Researcher: The target is a plasmid stabilization protein from Candidatus Uhrbacteria, possibly a single domain of it: MASRLAVAPLALRDTLAIARYIARDNPDAAVSFITALETTGHALAEMSEMGRRLAFQHPALHNVRHMRVSRAFSAYLIFYRPVHKGVEMIRVLHGARDFPSLFKTER

The starting nanobody, numbered sequentially, is: EVQLQASGGGLVQPGGSLRLSCAASGITFSNYVTSWYRQAPGKQREVVATIFTIGVALYQDSVEGRFTISRDMAKNTVYLQMNSLKPEDTAVYFCNARLSYDAREQYWGQGTQVTVSS

Computed backbone of the complex, before any changes:
């Protein structure tokens, strides 16, 4: 176990909310979504610099990156930061959301 | 060699409870998505509950609120707590583990019979 995928409480809440939304119409797709999310998250844990950097706005947010969920779920983004021997997922959001208002980022 | 050992089945009255266990050797559950499936006579095997590596659990509608899937990483074991059992829960229950980022790597335990009858 050389790499660690940590999931912040808010990212767990995001994930469950998305999975429940998908499950209303297609329970199998909800399972597939969480599977794709985990696949992407484990890949990030092994190569934490794969995602795009988020603009630095605050010391607590200076090292945040994002990456699309794999396969059929690329409309969703994992927001994460590198941690000791891995990554921490901090949010999981639909790509159409207003990211600046959620993270208070300035360009 | 990877082995999954399912246990804890038995005969129970309606409204009763059972706890199924799935102990693993050859893998550690931390990188595996684990599920409980069940198969009643003459029916197809169906997923009952899944717990993902990040800790999210999903349930079949018919068991949500009655069944709870959980993990004990120190014992390398996954559990299914089954409460308020009904006759329609009668089936052979199987545990399955699959690698979260390579679904082609998966393992099945042997079944454990659960019978809910008066």
């Amino acid at each position: 176990m050389a790499s660690r995928l940590a999931v912040a409480p808010l990212a767990l809440r995001d994930t469950l909310a998305i999975a429940r939304y998908i499950a209303r119409d297609n329970p199998d797709a909800a399972v597939s979504f969480i599977t794709a999310l985990e696949t992407t998250g484990h890949a990030l844990a092994e190569m934490s610099e794969m995602g795009r950097r988020l603009a630095f706005q605050h010391p607590a947010l200076h090292n945040v990156r994002h990456m699309r969920v794999s396969r059929a779920f690329s409309a969703y983004l994992i927001f994460y930061r590198p941690v000791h021997k891995g990554v921490e997922m901090i949010r999981v959001l639909h790509g159409a959301r207003d990211f600046p208002s959620l993270f208070k980022t300035e360009r | 060699e990877v082995q999954l050992q399912a246990s804890g089945g038995g005969l129970v009255q309606p409204g009763g409870s059972l706890r199924l266990s799935c102990a693993a050797s050859g893998i550690t559950f931390s990188n595996y998505v684990t599920s409980w499936y069940r198969q009643a006579p003459g029916k197809q095997r169906e997923v009952v509950a899944t717990i993902f590596t990040i800790g999210v659990a999903l349930y079949q509608d018919s068991v949500e609120g009655r069944f709870t899937i959980s993990r004990d990483m120190a014992k390398n074991t996954v559990y299914l707590q089954m409460n308020s059992l009904k006759p329609e829960d009668t089936a052979v229950y199987f545990c399955n583990a699959r690698l979260s980022y390579d679904a082609r790597e998966q393992y099945w335990g042997q079944g454990t019979q659960v019978t809910v009858s008066s």

Modeller: All structures and binding outcomes here are computed predictions, not measurements.

Researcher: Would you expect T53->M, in the binder's CDR2, to destabilise the complex?

Modeller: No, the complex is likely much more stable. Methionine gives up threonine's side-chain hydrogen bond to target E38 but keeps the backbone bond and the packing. Binder S100 now packs against E38 and hydrogen-bonds to it, which may compensate. This mutant becomes the parent.

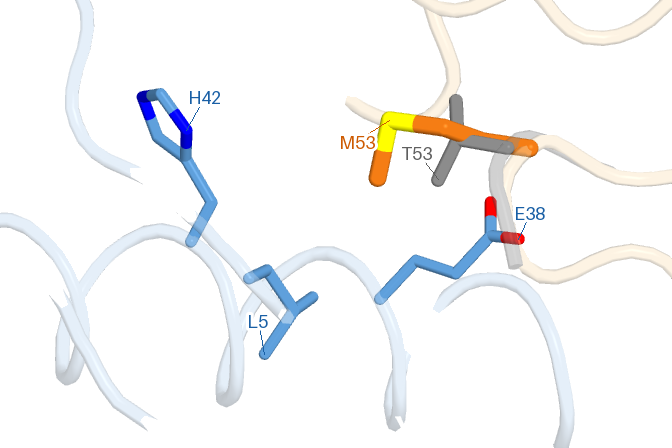
T53->M near target L5, E38 and H42, with the old side chain gray, the new one orange and target residues blue. Only one of the repeated predictions is pictured each time, with dashes for its possible hydrogen bonds; the text goes by what most predictions agree on, which may be fewer bonds.

Researcher: Were the binder to carry F52->Y next door, how would it fare?

Modeller: Likely worse than the parent. F52 rests against target V31, I34 and E38, and tyrosine loses V31. Its added hydroxyl may sit poorly beside that nonpolar patch.

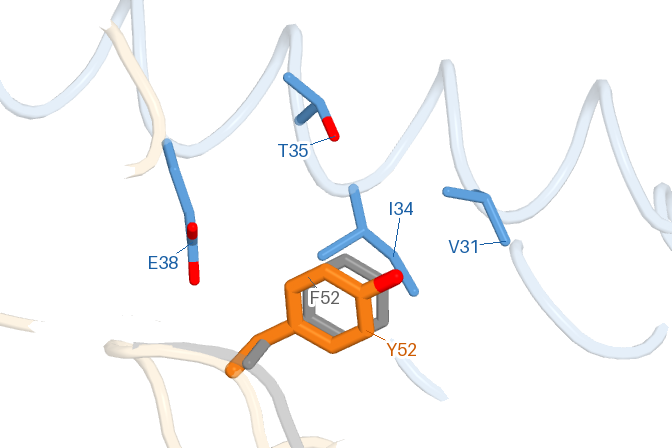
F52->Y with target V31, I34, T35 and E38.

Researcher: Is I54->M, also in CDR2, an upgrade or a downgrade?

Modeller: A predicted downgrade. Methionine keeps isoleucine's packing on target V7 and E38 and its backbone bond to E38, and also reaches T15 and L37. The extra contacts don't explain the drop, though a more flexible chain may cost more to hold in place.

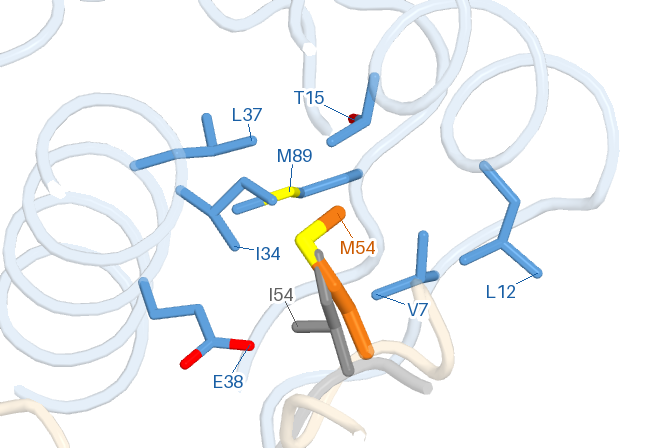
I54->M among target V7, L12, T15, I34, L37, E38 and M89.

Researcher: True or false: A57->L in CDR2 would favor binding.

Modeller: False; it is predicted to disfavor binding. Either residue only grazes target L16, so the effect looks indirect. Binder V56 loses target T15, L58 loses I34 and S100 stops packing on E38. New contacts with target P27, A19 and T39 apparently don't make up for that.

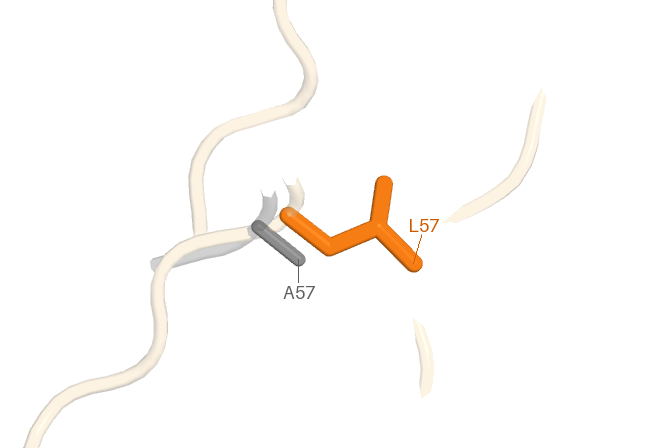
A57->L, with no target residue close enough to draw.

Researcher: How's binding affected by F52->I?

Modeller: Very negatively, in the prediction. The ring's contacts with target V31, I34 and E38 give way to no reliable binding pose at all. Hydrophobicity alone seems insufficient, and branching next to the backbone may fit badly.

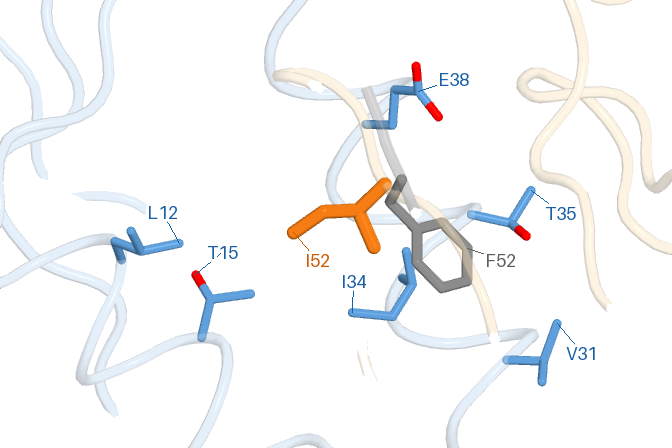
F52->I with target L12, T15, V31, I34, T35 and E38.

Researcher: Would you expect S100->N, in CDR3, to destabilise the complex?

Modeller: Yes, it is likely destabilised. Serine packs against target E38 and hydrogen-bonds to it, whereas asparagine merely brushes T35. Binder Y101 also comes off target H42. The larger amide probably can't sit where the hydroxyl does.

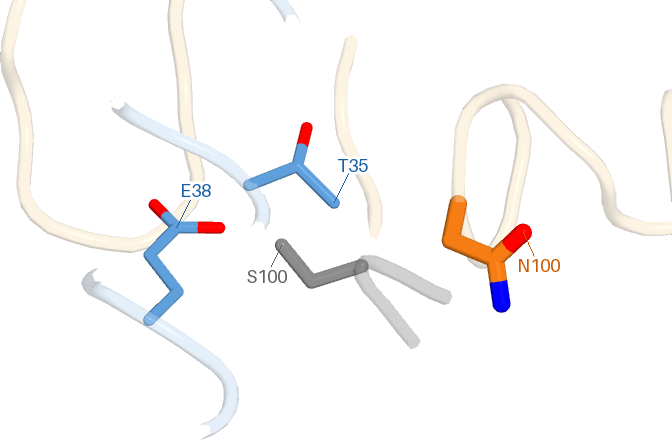
S100->N with target T35 and E38.

Researcher: How would the binder fare with F52->S?

Modeller: Likely better than the parent. Serine trades the ring's packing for a hydrogen bond to target E38, and the pose shifts. Binder framework residue V47 meets target P27 and V31, M53 moves its packing from E38 to H42, and S100 lets go of E38. Removing the ring seems to let the nanobody settle differently. This is the new parent, with M53 and S52.

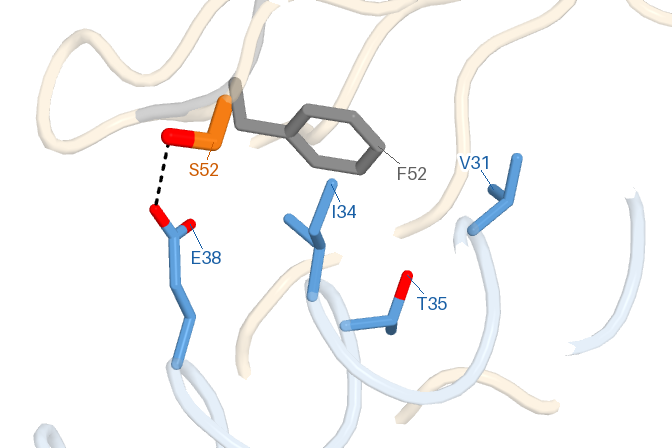
F52->S with target V31, I34, T35 and E38.

Researcher: Is L58->F in CDR2 an upgrade or a downgrade?

Modeller: A large predicted downgrade. Leucine lies against target A19, R20 and I34, and phenylalanine loses R20. Binder V56 also loses target T15, and S100 its bond to H42. Binder Y37 and R98 gain a hydrogen bond and a salt bridge, respectively, to target D28, but the rigid ring probably disturbs the fit too much.

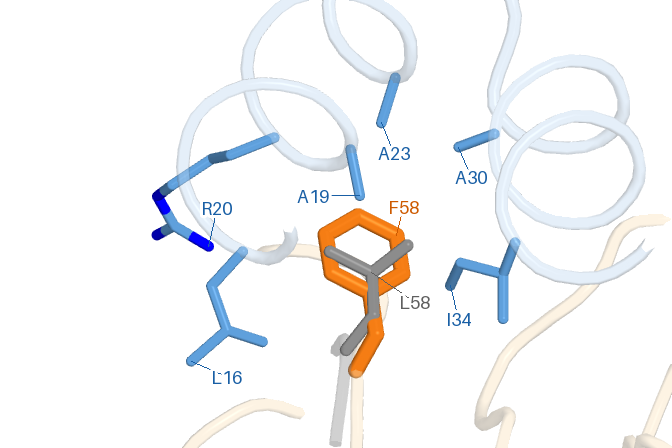
L58->F with target L16, A19, R20, A23, A30 and I34.

Researcher: True or false: N31->S in CDR1 would favor binding.

Modeller: False; predicted binding is about the same, so the parent stays. Neither residue makes lasting contact with the target. Binder S100 loses its hydrogen bond to target H42, which suggests that bond is dispensable.

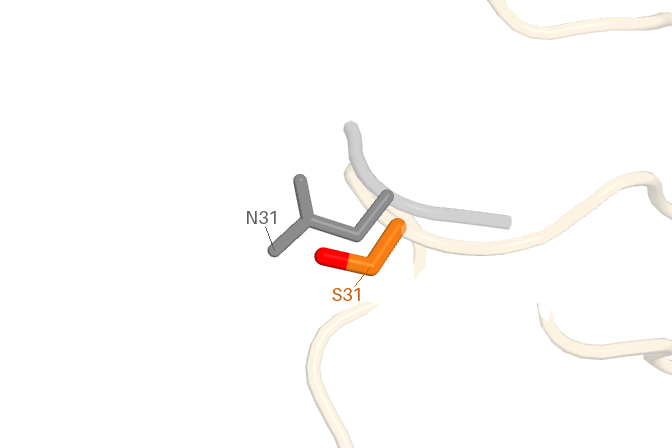
N31->S, with no target residue near enough to show.

Researcher: How's binding affected by S52->T?

Modeller: The prediction is strongly negative. Serine bonds to target E38, and although threonine also has a hydroxyl, no credible pose emerges. As with isoleucine, a branch beside the backbone may be the trouble.

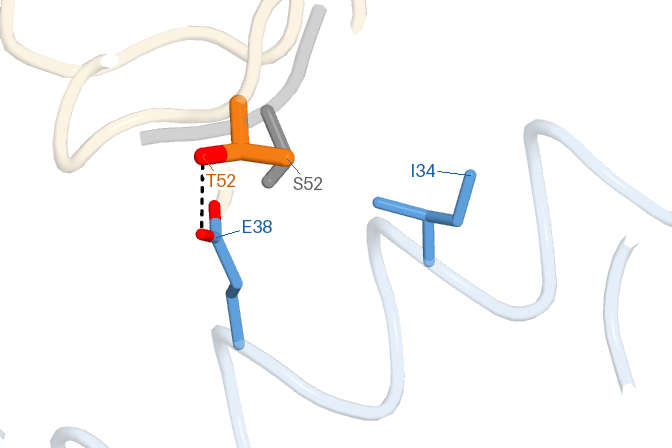
S52->T with target I34 and E38.

Researcher: Would you expect S52->R to destabilise the complex?

Modeller: Yes, likely by a lot. Arginine could in principle replace serine's hydrogen bond with a salt bridge to target E38, but the mutant has no dependable pose. There is probably too little room for a long, charged chain.

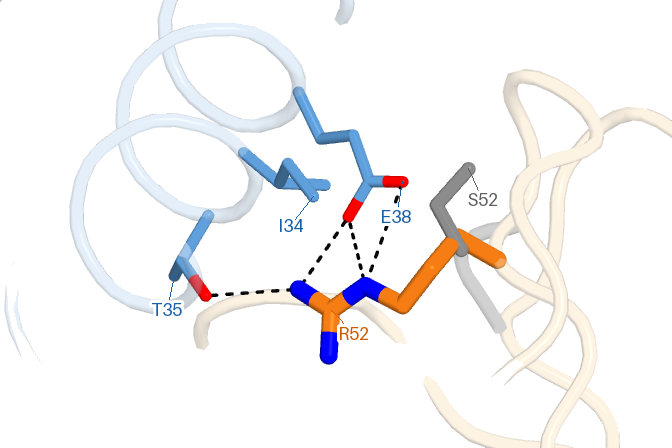
S52->R with target I34, T35 and E38.

Researcher: Were the binder to carry I54->V, how would it fare?

Modeller: Likely worse than the parent. Valine keeps the packing on target V7 and E38 and the backbone bond to E38, so the contacts offer no explanation. With both valine and methionine falling short, isoleucine's particular size and shape seem to matter.

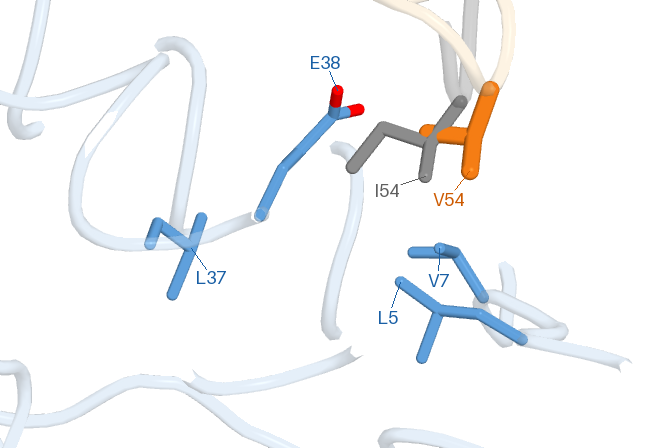
I54->V with target L5, V7, L37 and E38.

Researcher: Is S100->K an upgrade or a downgrade?

Modeller: A steep predicted downgrade. In this parent, S100 hydrogen-bonds to target H42 and has backbone hydrogen bonds with T39. Lysine only skims T35 and T39. Binder Y37 and R98 again engage target D28, and M53 packs on E38, without rescuing it. Like asparagine, lysine may be too big to keep CDR3 against the helix.

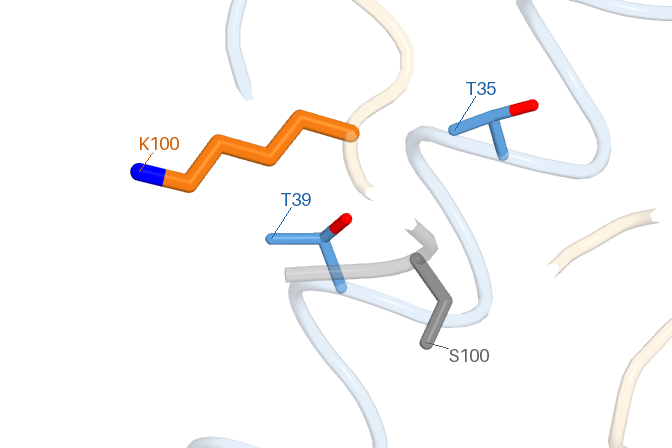
S100->K with target T35 and T39, the old binder overlaid on the new pose.

Researcher: True or false: T34->V, in the binder's CDR1, would favor binding.

Modeller: True, as predicted. Neither residue has a steady contact with the target, yet binder R98 now packs on target T35, and S100 exchanges its bond to H42 for one to E38. Valine is threonine's nonpolar lookalike, so it may improve the nanobody's internal packing and position the loops. This mutant becomes the parent.

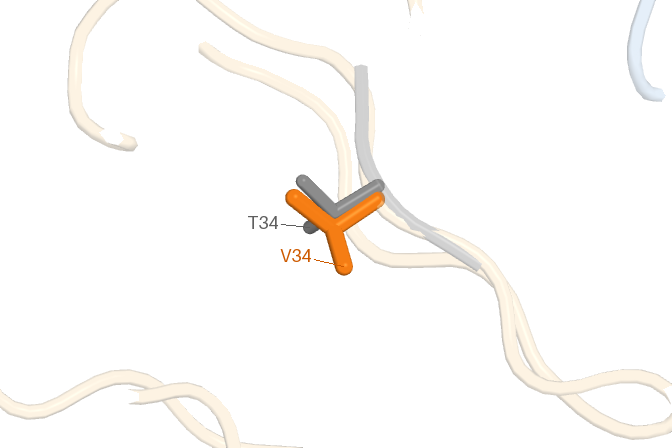
T34->V, with no target residue within drawing range.

Researcher: How's binding affected by restoring the ring, with S52->F?

Modeller: Very negatively, by the prediction. The ring regains target V31, I34 and E38, and binder M53 packs on E38 again. But serine's hydrogen bond goes, binder V33 loses target I34 and T35, and V47 loses P27. The ring appears to hold the surrounding surfaces apart.

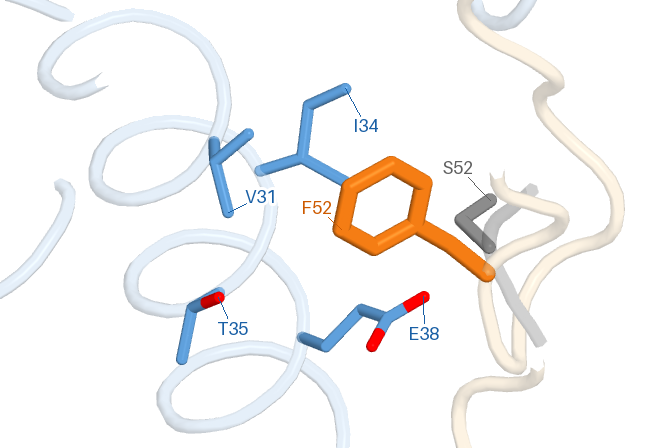
S52->F with target V31, I34, T35 and E38.

Researcher: Would you expect L58->W to destabilise the complex?

Modeller: Yes, it is likely destabilised. Tryptophan keeps target A19 and reaches L16, A23, P27 and A30, but gives up R20 and I34. Both aromatic replacements lose R20, so leucine's fit seems to count for more than a broad footprint.

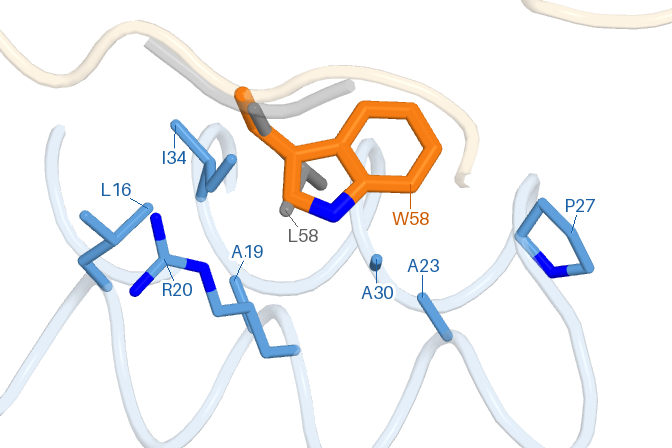
L58->W with target L16, A19, R20, A23, P27, A30 and I34.

Researcher: Which design comes out best overall?

Modeller: The one with T34->V + F52->S + T53->M, predicted to bind far better than the start and with a confidently modelled interface: EVQLQASGGGLVQPGGSLRLSCAASGITFSNYVVSWYRQAPGKQREVVATISMIGVALYQDSVEGRFTISRDMAKNTVYLQMNSLKPEDTAVYFCNARLSYDAREQYWGQGTQVTVSS

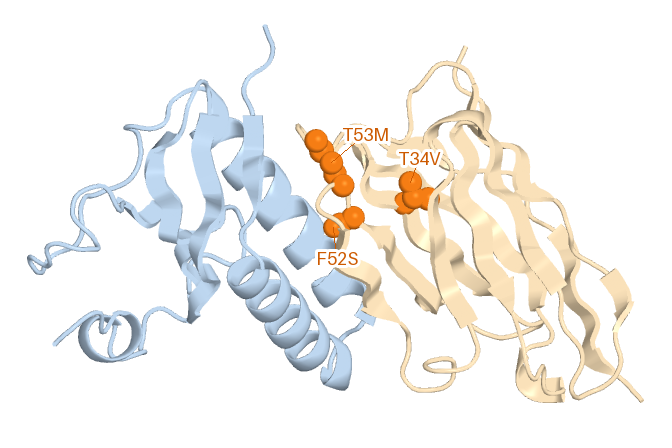
The final complex, with the target pale blue, the binder pale orange and side chains that differ from the start as orange spheres.

Researcher: What does this target want from a binder?

Modeller: The predictions favor hydrogen bonds around target E38, flanked by well-fitted nonpolar side chains. E38 takes bonds from binder S52 and S100 and from the backbone of M53 and I54. S100 also ties CDR3 to target T39, while M53 and Y101 pack on H42. Small, unbranched serine is preferred at 52 and 100, and methionine over threonine at 53.

Along the rest of the face, binder I54 covers target V7 and L12, V56 covers T15 and L16, and L58 covers A19, R20 and I34. Binder V33 and R98 meet target T35, V47 meets P27 and V31, and E64 forms a salt bridge with R20. Valine at binder position 34 seems to help from behind.

The predictions argue against branched or bulky residues at binder position 52, longer ones at 100, leucine at 57, aromatics at 58, and exchanging I54 for valine or methionine. Touching more of the target does not in itself improve predicted binding.